# Variants of a minibinder against a bacterial FeoA-like domain

The target is the ferrous iron transporter FeoA-like domain-containing protein from Gammaproteobacteria.

Target sequence: MTLVELKQSQRAKISYLPDNFDLTAQLMEQGFALKTEICMAQKAPFNGPIAFHLHGTKISLATNIANQIGIELV

Starting binder sequence: SSRELEELAEEDRKVVAEKYGEYEARRYVAFLINVVRDEDDILANMVAESIPDPKYRERFRRSYKRVKEIMGQ

All structures here are computed, and every reported effect rests on how a structure prediction model judges the interface, not on a measurement.

## The Phe46 contact and the Pro49 to Ala62 surface

The first variant, built on the starting design as template, carries three changes: Val16→Phe and Tyr20→Trp in helix 1, and Met46→Trp in helix 3. It is expected to be a stronger binder and becomes the new template. Residues 16 and 20 pack against the target's Phe46 before and after. Trp46 keeps Met46's contacts with target Pro49, Ser60 and Leu61 and adds Ala62, while the binder's Phe31 loses Lys43. The extra aromatic surface facing Phe46 may help, but the three contributions cannot be separated.

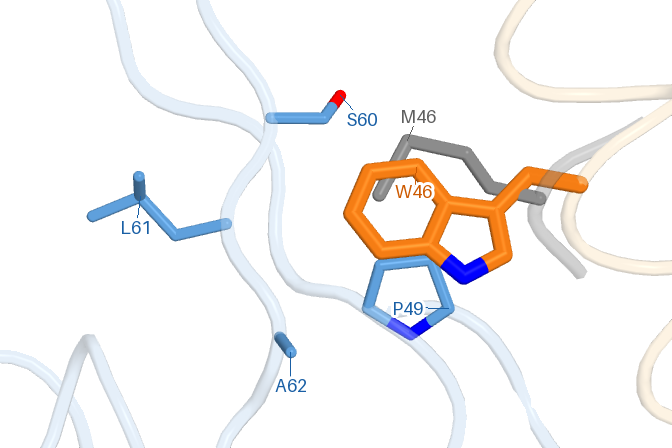
Met46→Trp beside target residues Pro49, Ser60, Leu61 and Ala62, with the old side chain in gray, the new one in orange and the target in blue. These views use one predicted model apiece and draw its polar contacts as dashes; the description keeps to bonds found in a majority of the models.

The next variant combines Arg27→Ala and Tyr28→Phe in helix 2 with Trp46→Ile in helix 3. The predicted effect is strongly negative, and the template stands. In the template, the Arg27 side chain hydrogen-bonds to the backbone of target Lys43 and Ala44, Tyr28 packs on Pro45 and Phe46, and Trp46 covers Pro49 to Ala62. The variant's complex is not predicted with confidence, so its contacts cannot be read. Alanine cannot replace arginine's hydrogen bonds, which may be part of the loss.

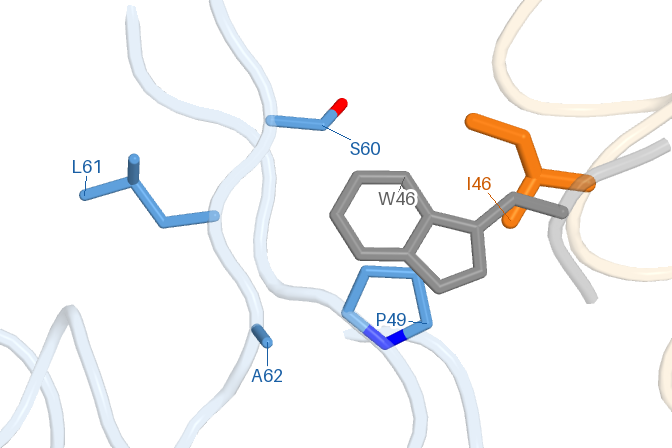
Trp46→Ile beside target residues Pro49, Ser60, Leu61 and Ala62.

Phe16→His, in helix 1, is tested alone. This variant scores below the template, which is kept. Phe16 packs on the target's Phe46, whereas His16 makes only a slight contact. Nearby, Glu24 loses its packing on Pro45 and Phe46 and its hydrogen bond to the Phe46 backbone. Histidine is smaller and more polar than phenylalanine, a likely reason that it suits this hydrophobic partner less well.

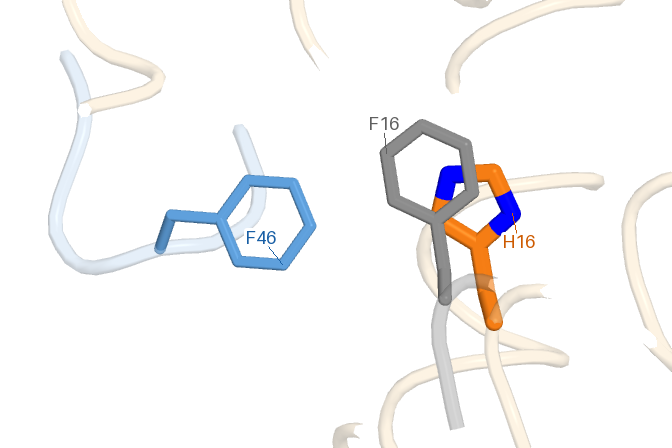
Phe16→His beside target residue Phe46.

## Phe31, residue 20 and the Lys58 salt bridges

Phe31→Ser in helix 2 is paired with Asp40→Gln in the following loop. Together they are predicted to destabilize the complex severely, so the template does not change. Phe31 packs on target Gln42, Ala44 and Pro45, and Asp40 forms a salt bridge with Lys58. No reliable interface is predicted for the variant. Serine offers little hydrophobic surface and neutral glutamine cannot form a salt bridge; either loss could matter.

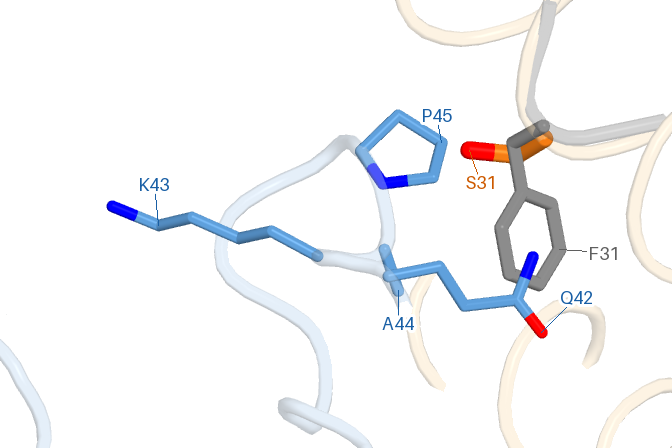
Phe31→Ser, laid onto the earlier design's pose, beside target residues Gln42, Lys43, Ala44 and Pro45.

Another variant pairs Trp20→Tyr in helix 1 with Lys65→Glu in helix 4. It scores level with the template, which is retained. Tyr20 still packs on target Phe46, though Glu24 no longer packs on Pro45 or Phe46. Residue 65 has no steady target contact with either side chain, which fits the lack of effect from its charge reversal.

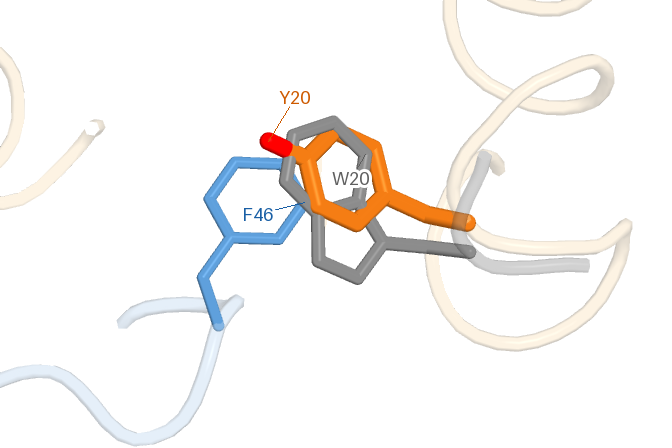
Trp20→Tyr, from the variant that also changes Lys65, beside target residue Phe46.

Trp20→Tyr is then made alone. The predicted effect is again neutral, and the template remains in place. The contact with target Phe46 persists; Arg27 gains packing on Pro45, while Glu24 loses its packing on Pro45 and Phe46. Both side chains are aromatic, which probably explains why they are interchangeable here.

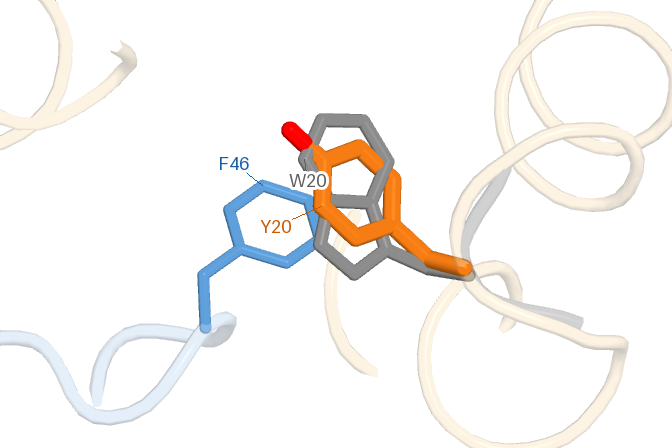
Trp20→Tyr as a single change beside target residue Phe46.

Phe31→His in helix 2 comes with Ile51→Arg in the loop after helix 3. The pair is expected to make a much weaker binder, and the template is unchanged. Phe31 touches target Gln42, Ala44 and Pro45, and Ile51 packs on Phe46. The variant has no dependable predicted pose. Both changes put a more polar side chain where a hydrophobic one sat, a plausible reason for the loss, though their shares are unknown.

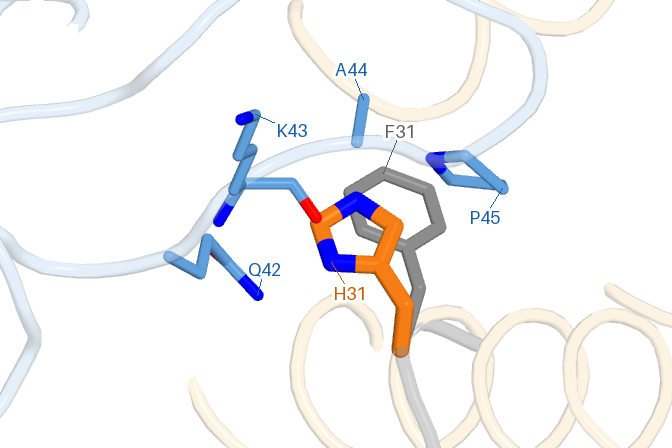
Phe31→His, laid onto the earlier design's pose, beside target residues Gln42, Lys43, Ala44 and Pro45.

Trp20→Tyr returns, now with Asp40→Glu in the loop. This variant scores far below the template, which is not replaced. Tyr20 still packs on Phe46, and Glu40 keeps the salt bridge with target Lys58. However, Asp38 loses its own salt bridge with Lys58, and Leu43 loses Gln42. Since Trp20→Tyr is neutral alone, Asp40→Glu is the likelier cause. The charge is the same, so the longer side chain may be what fits poorly.

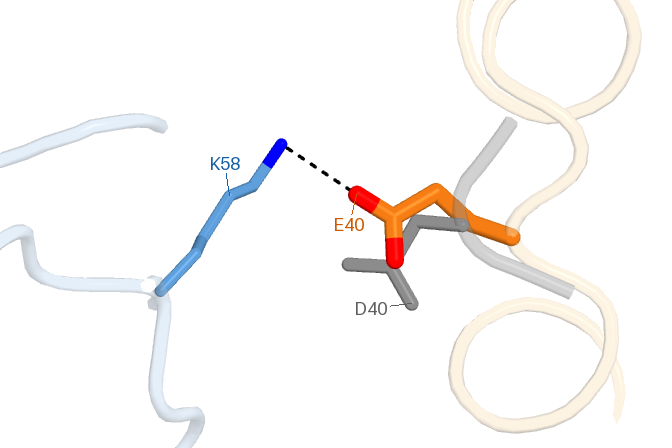
Asp40→Glu beside target residue Lys58.

## Hydrogen bonds from helix 2 and packing from helix 3

Two helix 2 residues change together: Glu24→Asp and Arg27→Ala. The result is predicted to be a weaker binder, and the template holds. Glu24 packs on target Pro45 and Phe46, and its side chain hydrogen-bonds to the Phe46 backbone; Asp24 only grazes Phe46. Arg27 loses its hydrogen bonds to the backbone of Lys43 and Ala44, and Ala27 has no steady contact. Both new side chains are shorter, which probably accounts for the lost contacts.

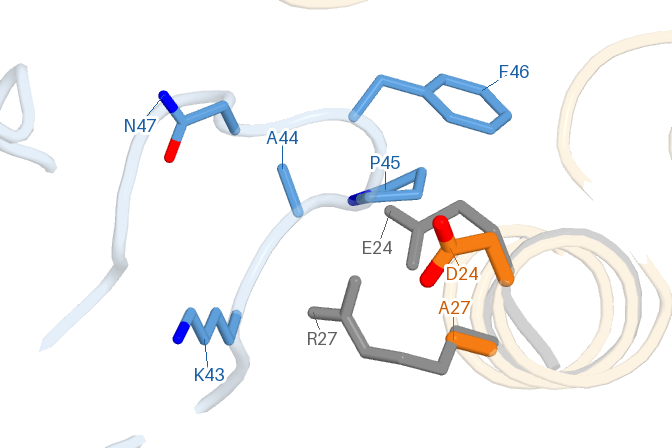
Glu24→Asp and Arg27→Ala beside target residues Lys43, Ala44, Pro45, Phe46 and Asn47.

Glu10→Asp and Phe16→Ile in helix 1 join Trp46→Met in helix 3. The predicted effect is negative, leaving the template as it was. Residue 10 has no steady target contact in either form. Ile16 still packs on Phe46, Met46 gives up only Ala62, and Phe31 gains Lys43. Isoleucine lacks an aromatic ring to set against Phe46, which may contribute, but the variant does not isolate it.

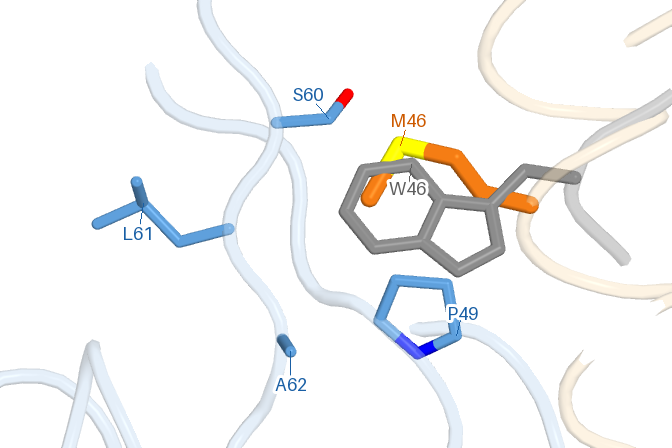
Trp46→Met, from the variant that also changes Glu10 and Phe16, beside target residues Pro49, Ser60, Leu61 and Ala62.

Trp20→Tyr is next combined with Val47→Phe in helix 3. This variant is predicted to stabilize the complex and becomes the new template. Val47 packs on target Pro49; Phe47 instead packs on Ala44, Pro45 and Phe46. Arg27 gains Pro45 and the Asn34 backbone gains a hydrogen bond to Gln42, while Glu24 and Tyr28 lose Pro45. Because Trp20→Tyr is neutral alone, the gain probably comes from Phe47, whose larger hydrophobic side chain reaches more of the target loop.

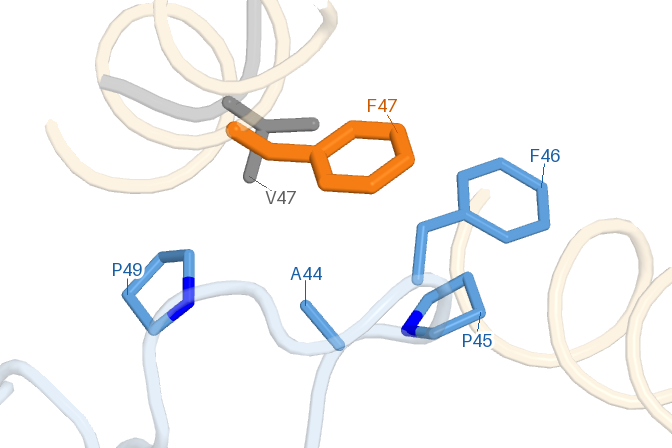
Val47→Phe beside target residues Ala44, Pro45, Phe46 and Pro49.

On this template, Tyr20→Phe in helix 1 is made with Ser50→Ala at the end of helix 3. The variant scores below the template, which stays. Phe20 still packs on target Phe46, while Ser50's slight contact with Gly48 and Pro49 disappears. Each change removes a hydroxyl group, but the contacts do not show which loss matters, or why.

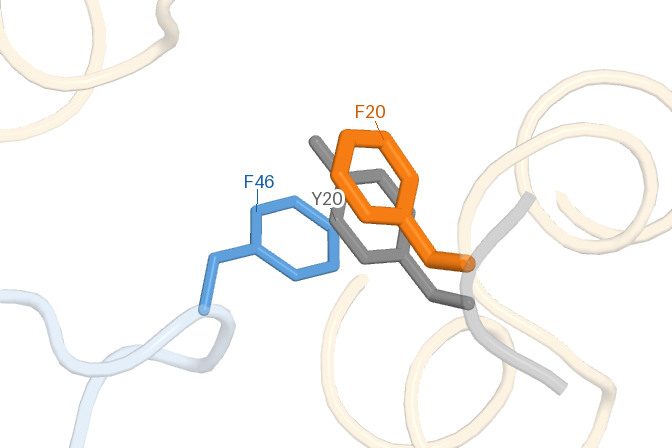
Tyr20→Phe beside target residue Phe46.

## The facing sides of helices 2 and 3

Three changes are combined here: Phe31→Ile and Val35→Leu in helix 2, and Leu43→His in helix 3. They are expected to weaken binding greatly, and the template is kept. Phe31 packs on target Ala44 and Pro45, Leu43 on Gln42 and Pro49, and Val35 lightly meets Gln42. The variant's pose is too uncertain to interpret. Losing the aromatic ring at 31 and placing polar histidine at 43 are both plausible causes.

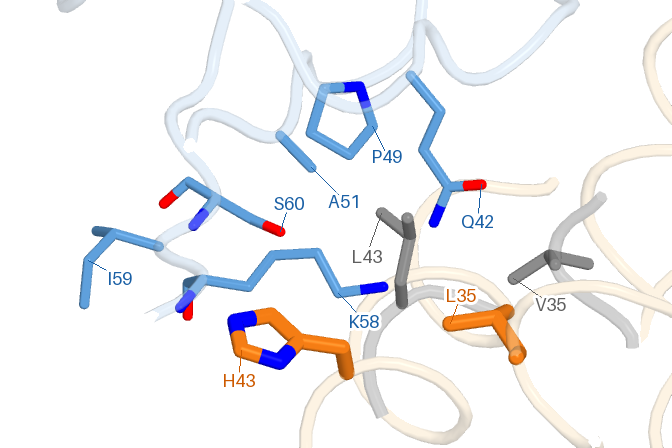
Val35→Leu and Leu43→His beside target residues Gln42, Pro49, Ala51, Lys58, Ile59 and Ser60.

Trp46→Met, in helix 3, is now made alone. It is expected to be a stronger binder and is carried forward as the template. Met46 retains target Pro49, Ser60 and Leu61 but gives up Ala62, and the Asn34 backbone loses its hydrogen bond to Gln42. The contact changes alone would not suggest a gain, so its cause stays open.

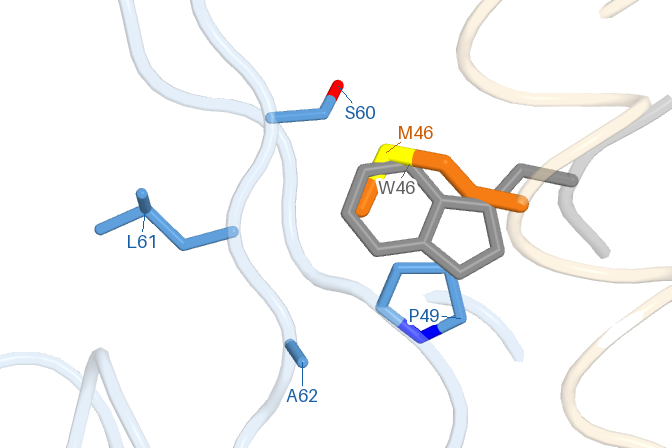
Trp46→Met as a single change beside target residues Pro49, Ser60, Leu61 and Ala62.

Asn34→Thr in helix 2 accompanies Met46→Trp. The pair is predicted to destabilize the complex, and the template is not replaced. Thr34 hydrogen-bonds to target Gln42 through both backbone and side chain, where Asn34 makes only slight contact, and Trp46 regains Ala62. The return to tryptophan reverses the preceding gain, and the new hydrogen bonds evidently do not compensate in the prediction.

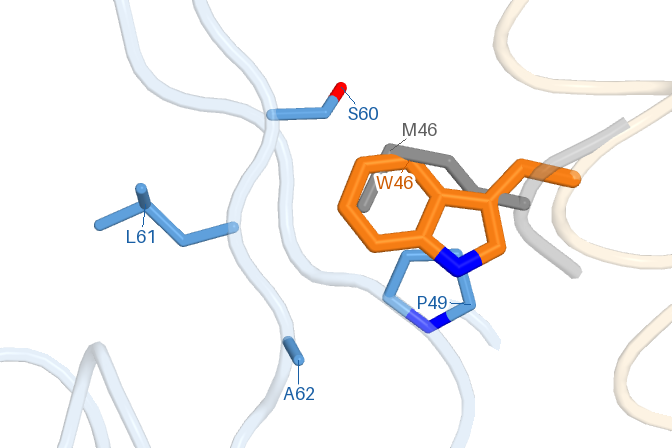
Met46→Trp beside target residues Pro49, Ser60, Leu61 and Ala62.

Tyr28→Asp in helix 2 is joined by Phe47→Val in helix 3. The predicted effect is negative; the template persists. Asp28 still packs on target Phe46, but Val47 keeps only Ala44 and Pro49, losing Pro45 and Phe46. Met46 loses Leu61, despite new packing by Phe31 on Lys43, Asn34 on Gln42 and the binder's Phe60 on Phe46. Valine's smaller side chain probably explains the reduced reach at 47, though Asp28 may also contribute.

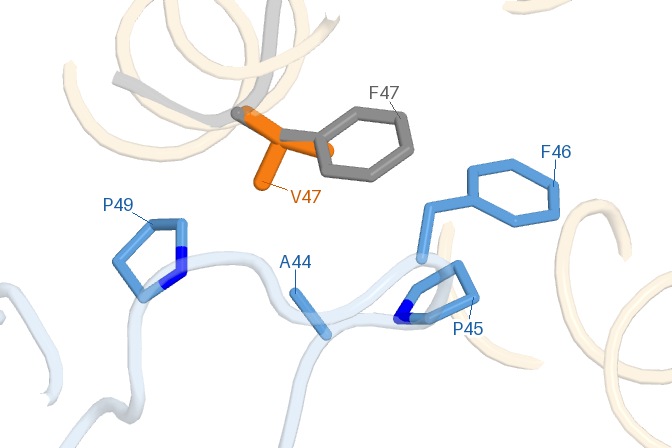
Phe47→Val beside target residues Ala44, Pro45, Phe46 and Pro49.

Phe31→Arg in helix 2 is coupled with Leu43→Thr in helix 3. This variant scores far below the template, which remains. Phe31 packs on target Gln42, Ala44 and Pro45, and Leu43 on Pro49; afterward no interface is confidently predicted. Both changes replace hydrophobic side chains with polar or charged ones, a likely but undivided cause.

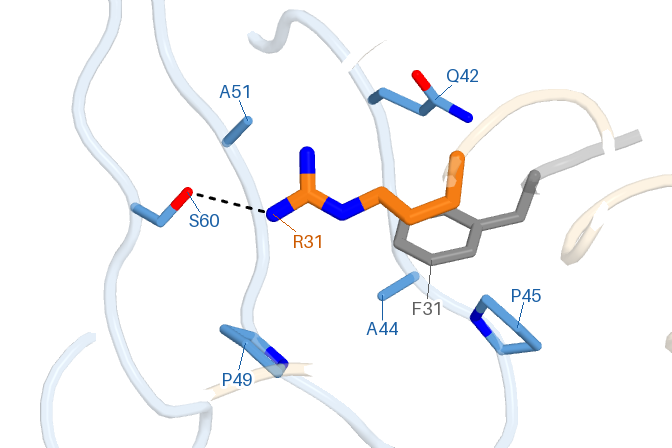
Phe31→Arg beside target residues Gln42, Ala44, Pro45, Pro49, Ala51 and Ser60.

Tyr20→Arg in helix 1 is made with Glu24→Lys and Arg27→Gln in helix 2. The combination is expected to be a weaker binder, so the template is again retained. Arg20 and Lys24 still pack on target Phe46, but residue 24 loses its hydrogen bond to the Phe46 backbone. Gln27 loses the one to the Lys43 backbone and has only marginal contact with Pro45. The missing hydrogen bonds may explain the result, without showing which change costs most.

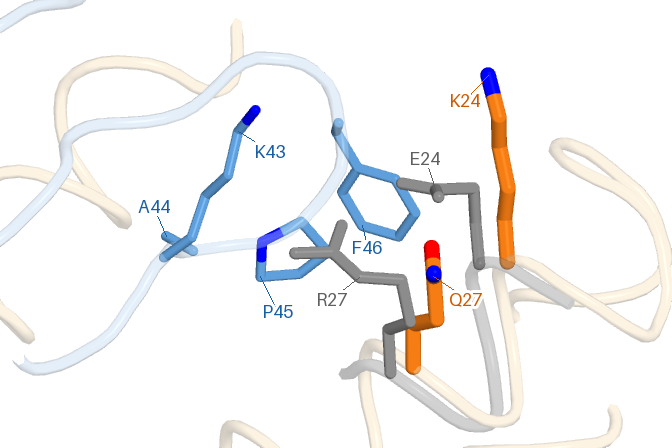
Glu24→Lys and Arg27→Gln beside target residues Lys43, Ala44, Pro45 and Phe46.

## The best design and what this target wants

The best design is the template set by Trp46→Met. It is predicted to bind far better than the starting design and differs from it at only two positions, Val16→Phe and Val47→Phe; residues 20 and 46 are back to Tyr and Met.

Best binder sequence: SSRELEELAEEDRKVFAEKYGEYEARRYVAFLINVVRDEDDILANMFAESIPDPKYRERFRRSYKRVKEIMGQ

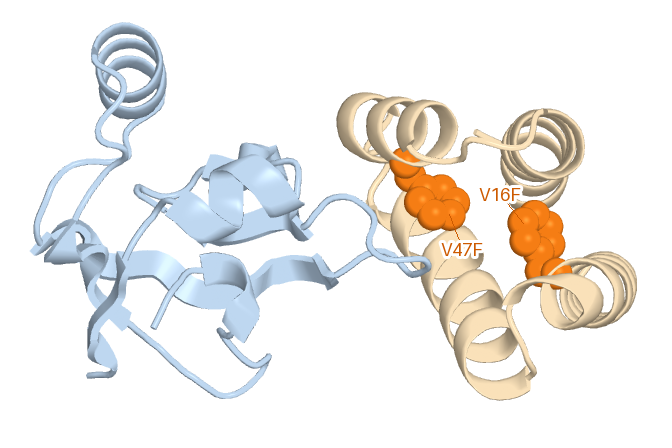
The whole complex, with the target in pale blue, the binder in pale orange and the side chains that differ from the start as orange spheres.

The predictions favor an aromatic cluster around the target's exposed Phe46. Phe at 16 is the clearest case: His alone is worse, and Ile is worse in company. Position 20 accepts Tyr or Trp equally in the one direct comparison, while Phe and Arg appear only in weaker combinations. At 47, a large hydrophobic Phe is favored over Val for covering Ala44 to Phe46.

Phe31 appears central to the contact with Gln42, Ala44 and Pro45. Ser, His, Ile and Arg all accompany severe predicted losses, though never as single changes. Leu43, beside Pro49, likewise seems to need a hydrophobic side chain, but it was changed only together with Phe31. At 46, Met is favored over Trp once Phe47 is present, even though Trp touches more of the target.

Polar contacts complete the interface. Asp40 pairs with Lys58, and the predictions disfavor both neutral Gln and longer Glu there, with the evidence for Gln confounded by Phe31→Ser. Asp38, never varied, also pairs with Lys58. Glu24 and Arg27 offer side-chain hydrogen bonds to the target backbone, and shortening or replacing them together is unfavorable. What to avoid, then, is polar replacement of the hydrophobic core contacts, loss of the acidic pair facing Lys58, and the assumption that more contacts always mean a better predicted binder.